# Designing a minibinder for an Acidovorax excinuclease ATPase subunit

Our target is the excinuclease ATPase subunit from Acidovorax.

Target sequence: MRMKKTTTILALAVLAAASTTAAHAEKVLMLPLEEAVQLGLAQKKLDGSVKFYLSGAPTPEGGTAIGEETANRRTASGGKSKEEACHWVALSTLIALEEFAKKRGANAVVDLHSSFKGKVYKDPVNYECHAGNMLTGVTFKGTYVRFGQ

Starting binder: DFAEILLEMLRRSGNPDPDEVFRELMAAYRKYGGKPELLRAVAAILRKHGLSEETIAEIQDLVEDAVEENQ

Folding the sequences together gives this model.
């Protein structure tokens, strides 16, 4: 797809100019994806059959690319810290990617990165989470791959 | 699960009749779909029911995501 190219991170006019703070009290958190993966394994919601490789992290060679997918998940947050809510919604997103990968015969997702509302964030350790007072969300994009047996 | 998340947000917002607000929002969603007027209608409904601007913005985010997912 057009968006799959990392043709460059187009650091779009970063002028965050900032002010941003308008009507929104959302906090953006950069958190280690591995915590969400380990949560999913401990809760037996992920089975380990699909490996997740963030963009820039070391990946095995030789895989066959099968396709690309974006998974977008939100959860009503409350009663949990923002970090905890983020890990749960990230796990929900990883579960969706795992299910889709299995249906397509993939055993890995590579170049995995955040793409919240189309804005790309690539990091070899962290994902981007948007945590408001009542709504928490992530959006992940990645390439499904099958590595040899 | 959009509808379930929306209802839970409304129930946690302190509104005395979250089910009524939910029904009004779902009617607006069906009426306007992906048209630009949707987010204004959502804000108007929520302001009428006394929700804070912060909650309104978060609900508008949820609604916007649902529209994009269905397009």
């Amino acid at each position: 797809m057009r968006m799959k190219k990392t043709t460059t991170i187009l650091a779009l006019a970063v002028l965050a100019a900032a002010s941003t703070t308008a009507a929104h009290a959302e906090k953006v958190l950069m958190l280690p994806l591995e915590e969400a993966v380990q949560l999913g394994l401990a809760q037996k919601k992920l089975d380990g059959s699909v490996k997740f490789y963030l963009s820039g992290a070391p990946t095995p060679e030789g895989g066959t690319a099968i396709g690309e997918e974006t998974a977008n998940r939100r959860t009503a947050s409350g009663g949990k810290s923002k970090e905890e809510a983020c890990h749960w919604v990230a796990l929900s997103t990883l579960i969706a990617l795992e299910e889709f990968a299995k249906k397509r015969g993939a055993n890995a997702v590579v170049d995995l990165h955040s793409s919240f509302k189309g804005k790309v964030y690539k990091d070899p350790v962290n994902y981007e989470c948007h945590a408001g007072n009542m709504l928490t969300g992530v959006t992940f994009k990645g390439t499904y791959v099958r590595f040899g047996q | 699960d959009f509808a379930e998340i929306l209802l839970e947000m409304l129930r946690r917002s302190g509104n005395p009749d979250p089910d009524e607000v939910f029904r009004e929002l779902m009617a607006a969603y069906r009426k306007y779909g992906g048209k630009p007027e949707l987010l204004r209608a959502v804000a108007a409904i929520l302001r009428k029911h006394g929700l804070s601007e912060e909650t309104i913005a978060e609900i508008q985010d949820l609604v916007e995501d649902a529209v994009e997912e269905n397009q």

Every structure and binding change we discuss comes from a model's prediction of the interface, and none is measured.

## The contacts around target Arg74

We begin with D65W, in the binder's fourth helix, where Asp65 forms a salt bridge with target Arg74. With this edit applied, predicted binding is greatly enhanced, and the variant becomes the current lead. Trp65 lies against Arg74 and hydrogen-bonds to the backbone of target Asn72, while binder Asp61 gains contact with target Leu135. A broad aromatic ring probably suits the arginine better than an exposed charge pair does.

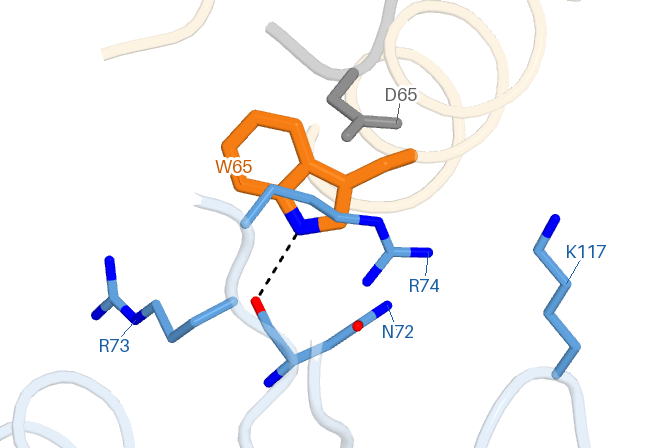
D65W beside target Asn72, Arg73, Arg74 and Lys117, with the old side chain gray, the new one orange and target residues blue. Dashes in these pictures mark polar contacts in a single prediction; a bond that most other predictions lack is treated as absent in the text.

Over on helix 1, I5Q replaces an isoleucine resting on target Arg74 and Ala76. As long as it is included, the binder is expected to fall far behind the current lead. The pose shifts, Gln5 hydrogen-bonds to the Arg74 backbone, and binder Glu68 bonds to target Asn72. Apparently these polar contacts cannot make up for the lost hydrophobic packing.

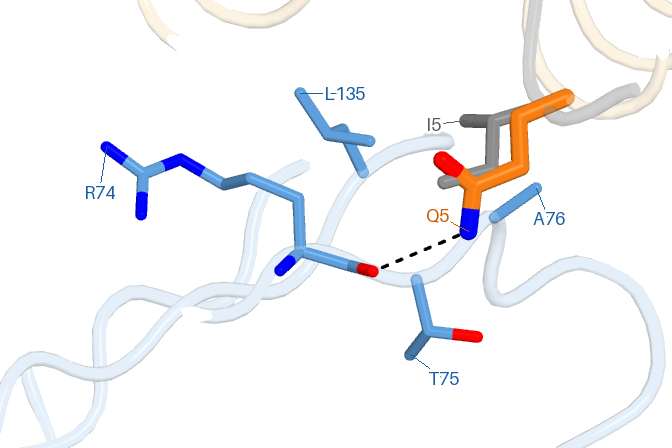
I5Q with target Arg74, Thr75, Ala76 and Leu135.

E68V changes a helix 4 glutamate that only grazes target Asn72. If it is made, binding is predicted to be comparable, so we keep the current lead. Val68 has no lasting contact, and binder Glu69 moves against Asn72. The glutamate at 68 seems dispensable.

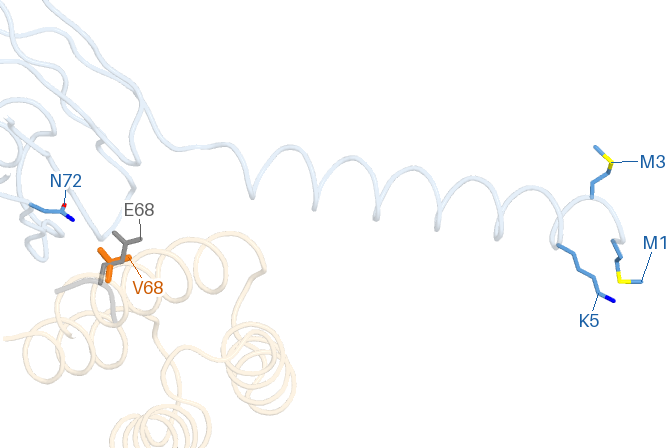
E68V with target Met1, Met3, Lys5 and Asn72.

## Around target Met134 and Leu135, and beyond

Now we take L62R and E69I together, both in helix 4. Leu62 sits against target Leu135, and Glu69 brushes target Asn72. This variant is predicted to be a far weaker binder than the current lead. It cannot be placed on the target reliably, so we have no contacts to read. Forcing a charge into a hydrophobic contact near target Arg74 is a plausible cause, but neither edit is tested alone.

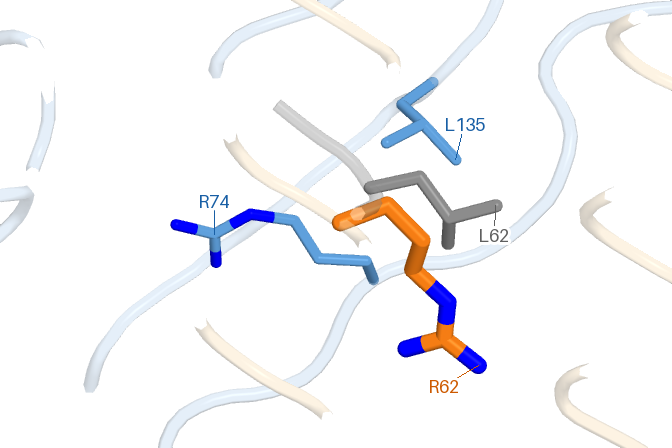
L62R with target Arg74 and Leu135.

Next come R12N and D61E. In helix 1, Arg12 touches target Gly78. In helix 4, Asp61 forms salt bridges with target Arg74 and Lys117 and touches Leu135, but also lies near the target's like-charged Glu26. When introduced together, these edits improve predicted binding, and both carry forward into the current lead.

Asn12 only skims target Gly78 and Met134. Glu61 keeps Lys117 and Leu135, loses the Arg74 bridge and no longer crowds Glu26. Binder Met9 also gains target Ala76, and binder Glu69 settles against target Asn72. Relief of charge repulsion may help, though we cannot divide the credit between the edits.

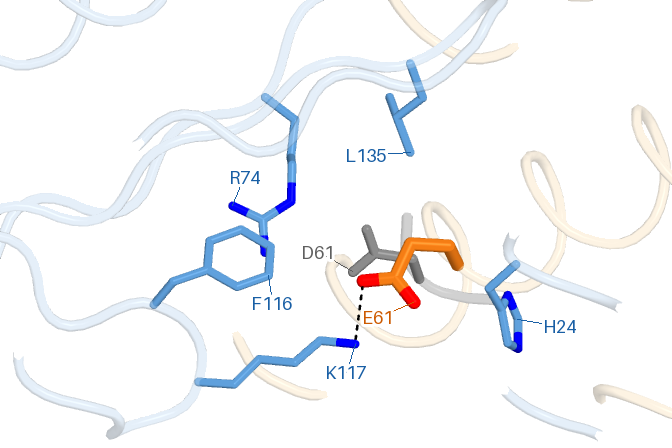
D61E with target His24, Arg74, Phe116, Lys117 and Leu135.

V21I enlarges a helix 2 valine with no regular target contact. The substitution is neutral for predicted affinity and is not kept. Ile21 also stays clear of the target, which probably explains the tolerance.

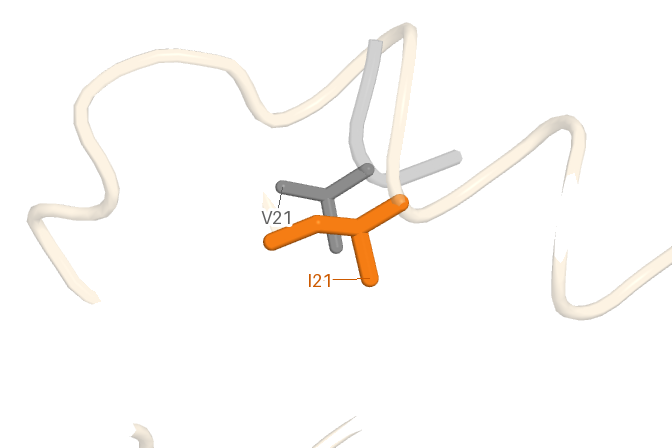
V21I, with no target residue near enough to draw.

We return to helix 4 for T55A and E69Q. Thr55 rests on target Met134, while Glu69 touches and hydrogen-bonds to target Asn72. With both applied, modelled binding is maintained, and the current lead stands. Both contacts fade to a light touch, and binder Ile59 now meets Met134, perhaps compensating.

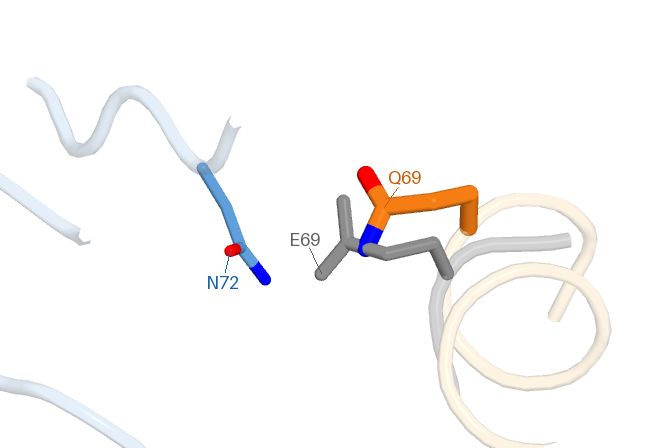
E69Q beside target Asn72.

M9F and E58Q involve both contacting helices. Binder Met9 touches target Ala76, Met134 and Leu135. Binder Glu58 lies along the target's Gly132 to Met134 loop, hydrogen-bonding to the backbone of Asn133, Met134 and Leu135. As long as this pair is included, the binder is predicted to do far worse than the current lead.

No dependable pose emerges. A rigid phenyl ring may not fit where methionine bends, and glutamine's amide may accept backbone hydrogen bonds less well than a carboxylate. Either edit, or both, could be responsible.

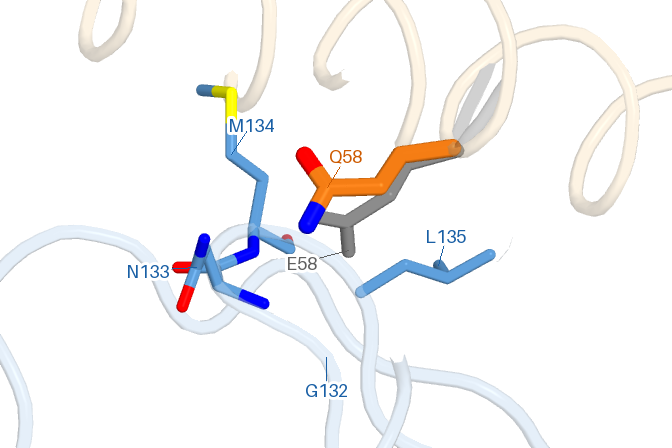
E58Q, laid onto the earlier design's pose, with target Gly132, Asn133, Met134 and Leu135.

M9L alone puts leucine in place of that same methionine, amid target Ala76, Met134 and Leu135. If it is made, predicted binding is poorer, and we set it aside. Leu9 reaches all three partners, but binder Ile5 loses Ala76. Shape seems to matter here, with an unbranched, flexible chain perhaps fitting best.

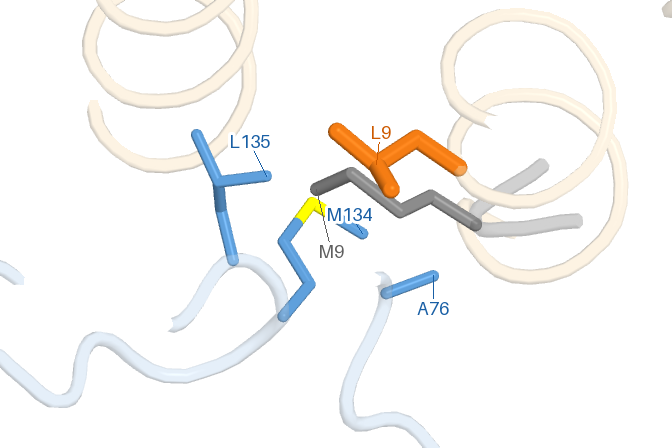
M9L among target Ala76, Met134 and Leu135.

Now T55A by itself trims the threonine touching target Met134. This variant is predicted to bind about as well as the current lead, which stays. Ala55 still reaches Met134, and binder Ile59 joins it, suggesting that the threonine hydroxyl adds little.

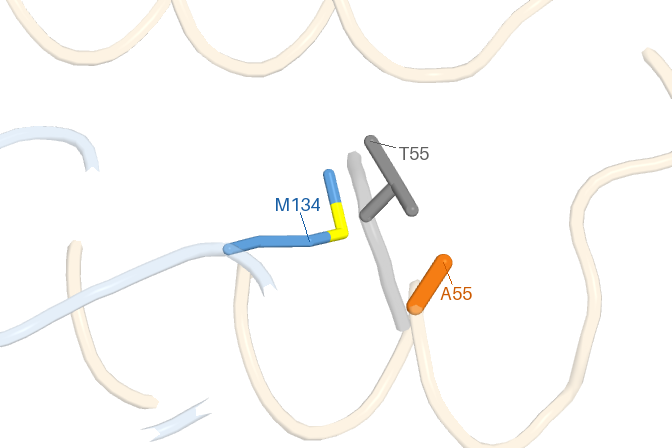
T55A beside target Met134.

## The binder's outer surface and the interface rim

L7R places a charge on helix 1, at a leucine with no consistent target partner. When introduced, it has essentially no effect on computed binding and is not retained. Arg7 finds no partner either. Binder Met9 loses target Ala76, so that particular contact appears expendable.

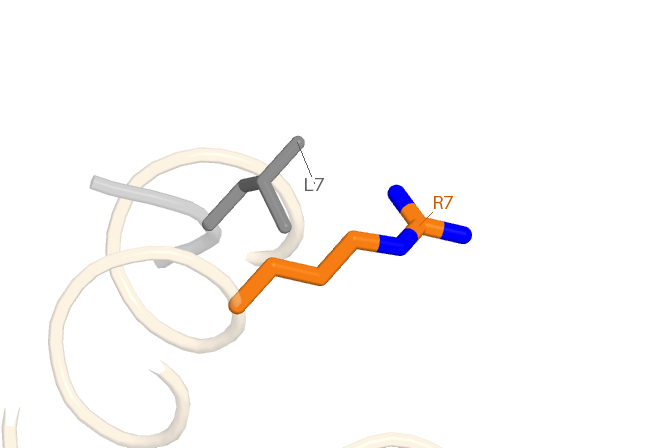
L7R, with no target residue within drawing range.

D19A removes a charge from helix 2, while G34D adds one to a binder loop. Neither original residue holds on to the target. The substitutions are neutral for predicted affinity, leaving the current lead in place. The pose shifts, although neither new residue engages the target, and the contacts do not tell us why.

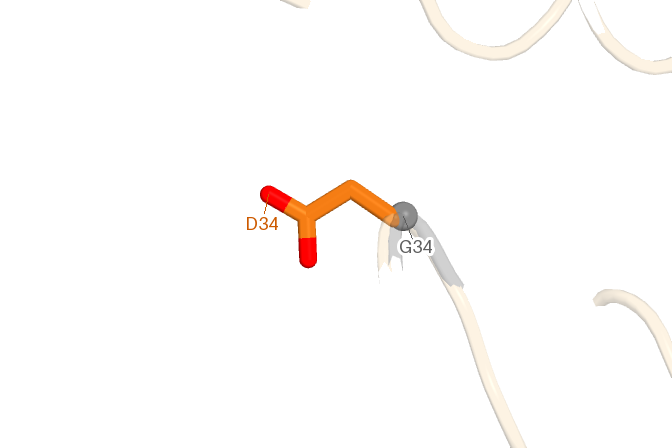
G34D, with the old binder laid onto the new pose and no target residue close enough to show.

E69Q on its own neutralizes the glutamate that hydrogen-bonds to target Asn72. With it applied, binding is expected to hold steady, and we keep the glutamate. Gln69 makes only a glancing contact, and binder Met9 again leaves target Ala76. This bond near the binder's end probably contributes little.

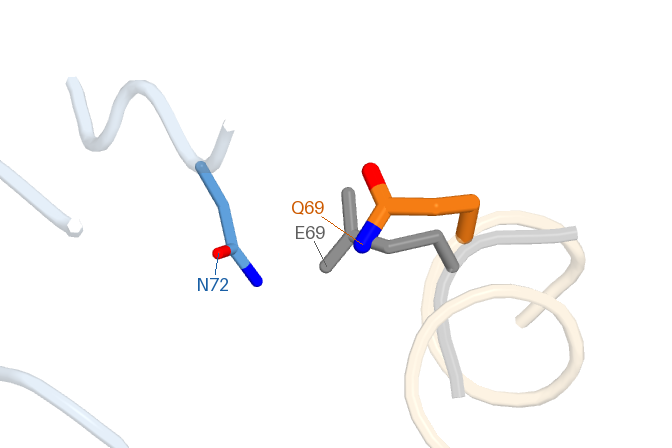
E69Q next to target Asn72.

R40E reverses a helix 3 charge that has no stable target contact. It comes with T55A, at the threonine against target Met134. With both included, the binder is predicted to track the current lead closely, and neither is adopted. Glu40 stays out of the interface and Ala55 just brushes Met134, again suggesting that position 55 is forgiving.

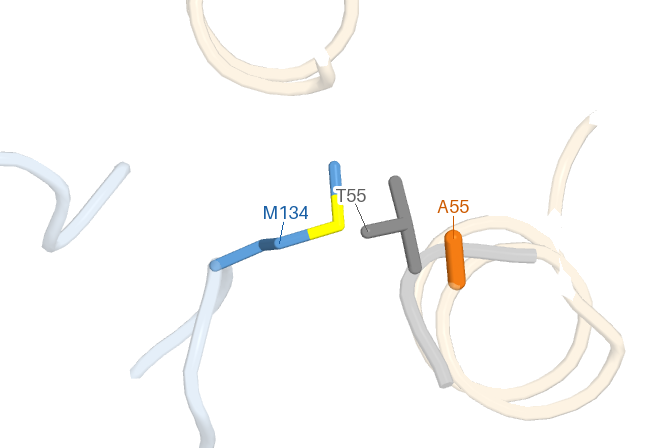
T55A next to target Met134.

## The target's Arg74 and Lys117 side

Consider S13T with W65S. Ser13, in helix 1, lightly touches target Met134, and Trp65 covers target Arg74. If both edits are made, predicted binding is far poorer, and the current lead stays.

Thr13 now rests on Met134, and Ser65 still touches Arg74. Binder Glu61 and Glu69 gain salt bridges to target Arg74 and Arg73, respectively, and binder Leu62 reaches Arg74. But binder Ile5 loses Arg74 and Ala76, and binder Met9 loses Ala76. Given what D65W shows, removing the ring is the likelier cause, although S13T may contribute.

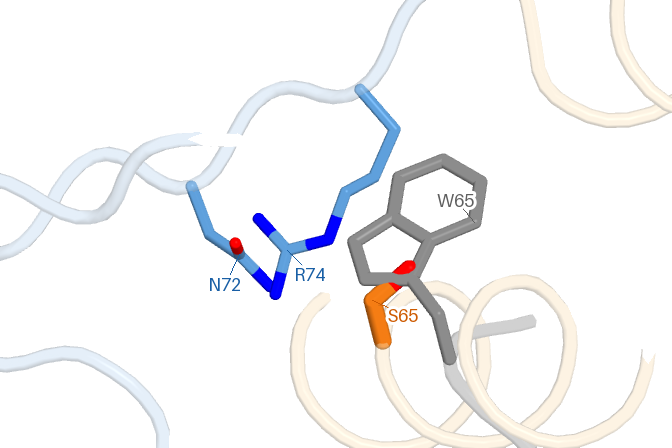
W65S with target Asn72 and Arg74.

D19A returns, this time with A41V in helix 3, and neither original residue has a persistent target contact. This variant is modelled as about equal to the current lead and does not replace it. Both new side chains remain away from the target, presumably leaving the interface undisturbed.

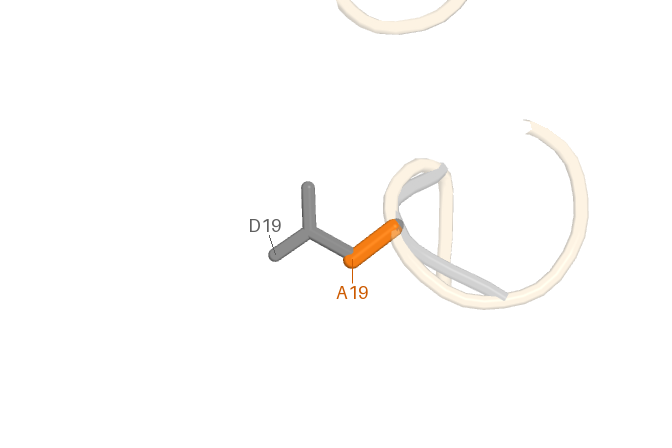
D19A, with the old binder laid onto the new pose and no target residue near enough to draw.

E61W replaces the glutamate that pairs with target Lys117 and touches target Leu135. When introduced, it impairs predicted binding, so Glu61 stays. Trp61 spreads across target Glu26, Phe116, His130 and Leu135, but the salt bridge disappears, and binder Met9 loses target Ala76. The wider contact apparently does not repay the lost charge pair.

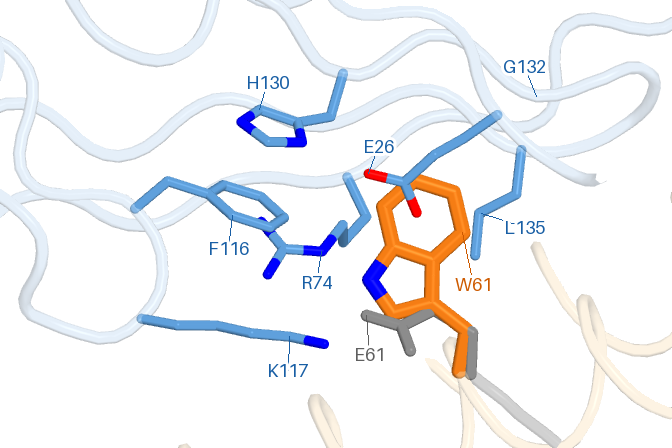
E61W with target Glu26, Arg74, Phe116, Lys117, His130, Gly132 and Leu135.

## What this target wants

The best design carries R12N, D61E and D65W. It has a confidently modelled interface and is predicted to bind far better than the starting binder.

Final binder: DFAEILLEMLRNSGNPDPDEVFRELMAAYRKYGGKPELLRAVAAILRKHGLSEETIAEIQELVEWAVEENQ

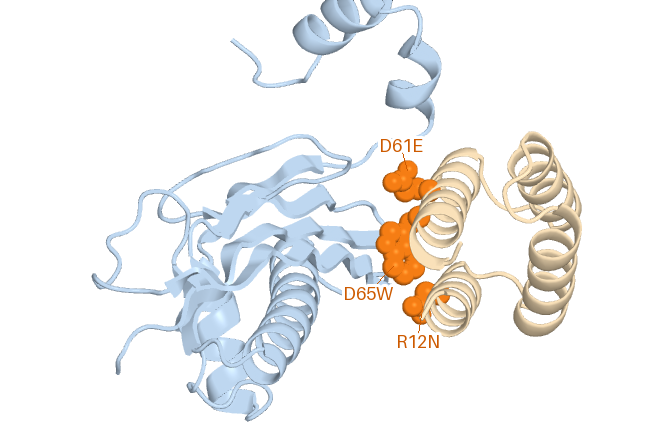
The final complex, with the target pale blue, the binder pale orange and side chains that differ from the start as orange spheres.

The predictions favor a hydrophobic patch built from binder helices 1 and 4. They favor a large aromatic at position 65 against target Arg74, a nonpolar Ile5 against target Arg74 and Ala76, and a flexible Met9 against target Met134 and Leu135. Leu62 on target Leu135 also looks worth preserving, though it changes only in a paired edit.

Beside that patch, they favor an acid at binder position 61 for target Lys117, with glutamate and Asn12 supported as a pair. Binder Glu58, which grips the backbone of target Asn133 to Leu135, looks important too, but again the evidence is from a paired edit.

The predictions argue against glutamine at binder position 5, leucine at 9, tryptophan at 61 and, probably, a small polar residue at 65. They tolerate alanine at 55, valine at 68, glutamine at 69 and the edits tried away from the interface, with no clear gain from any. What they favor is a side chain matched to its target neighbors, since extra contacts alone do not ensure better predicted binding.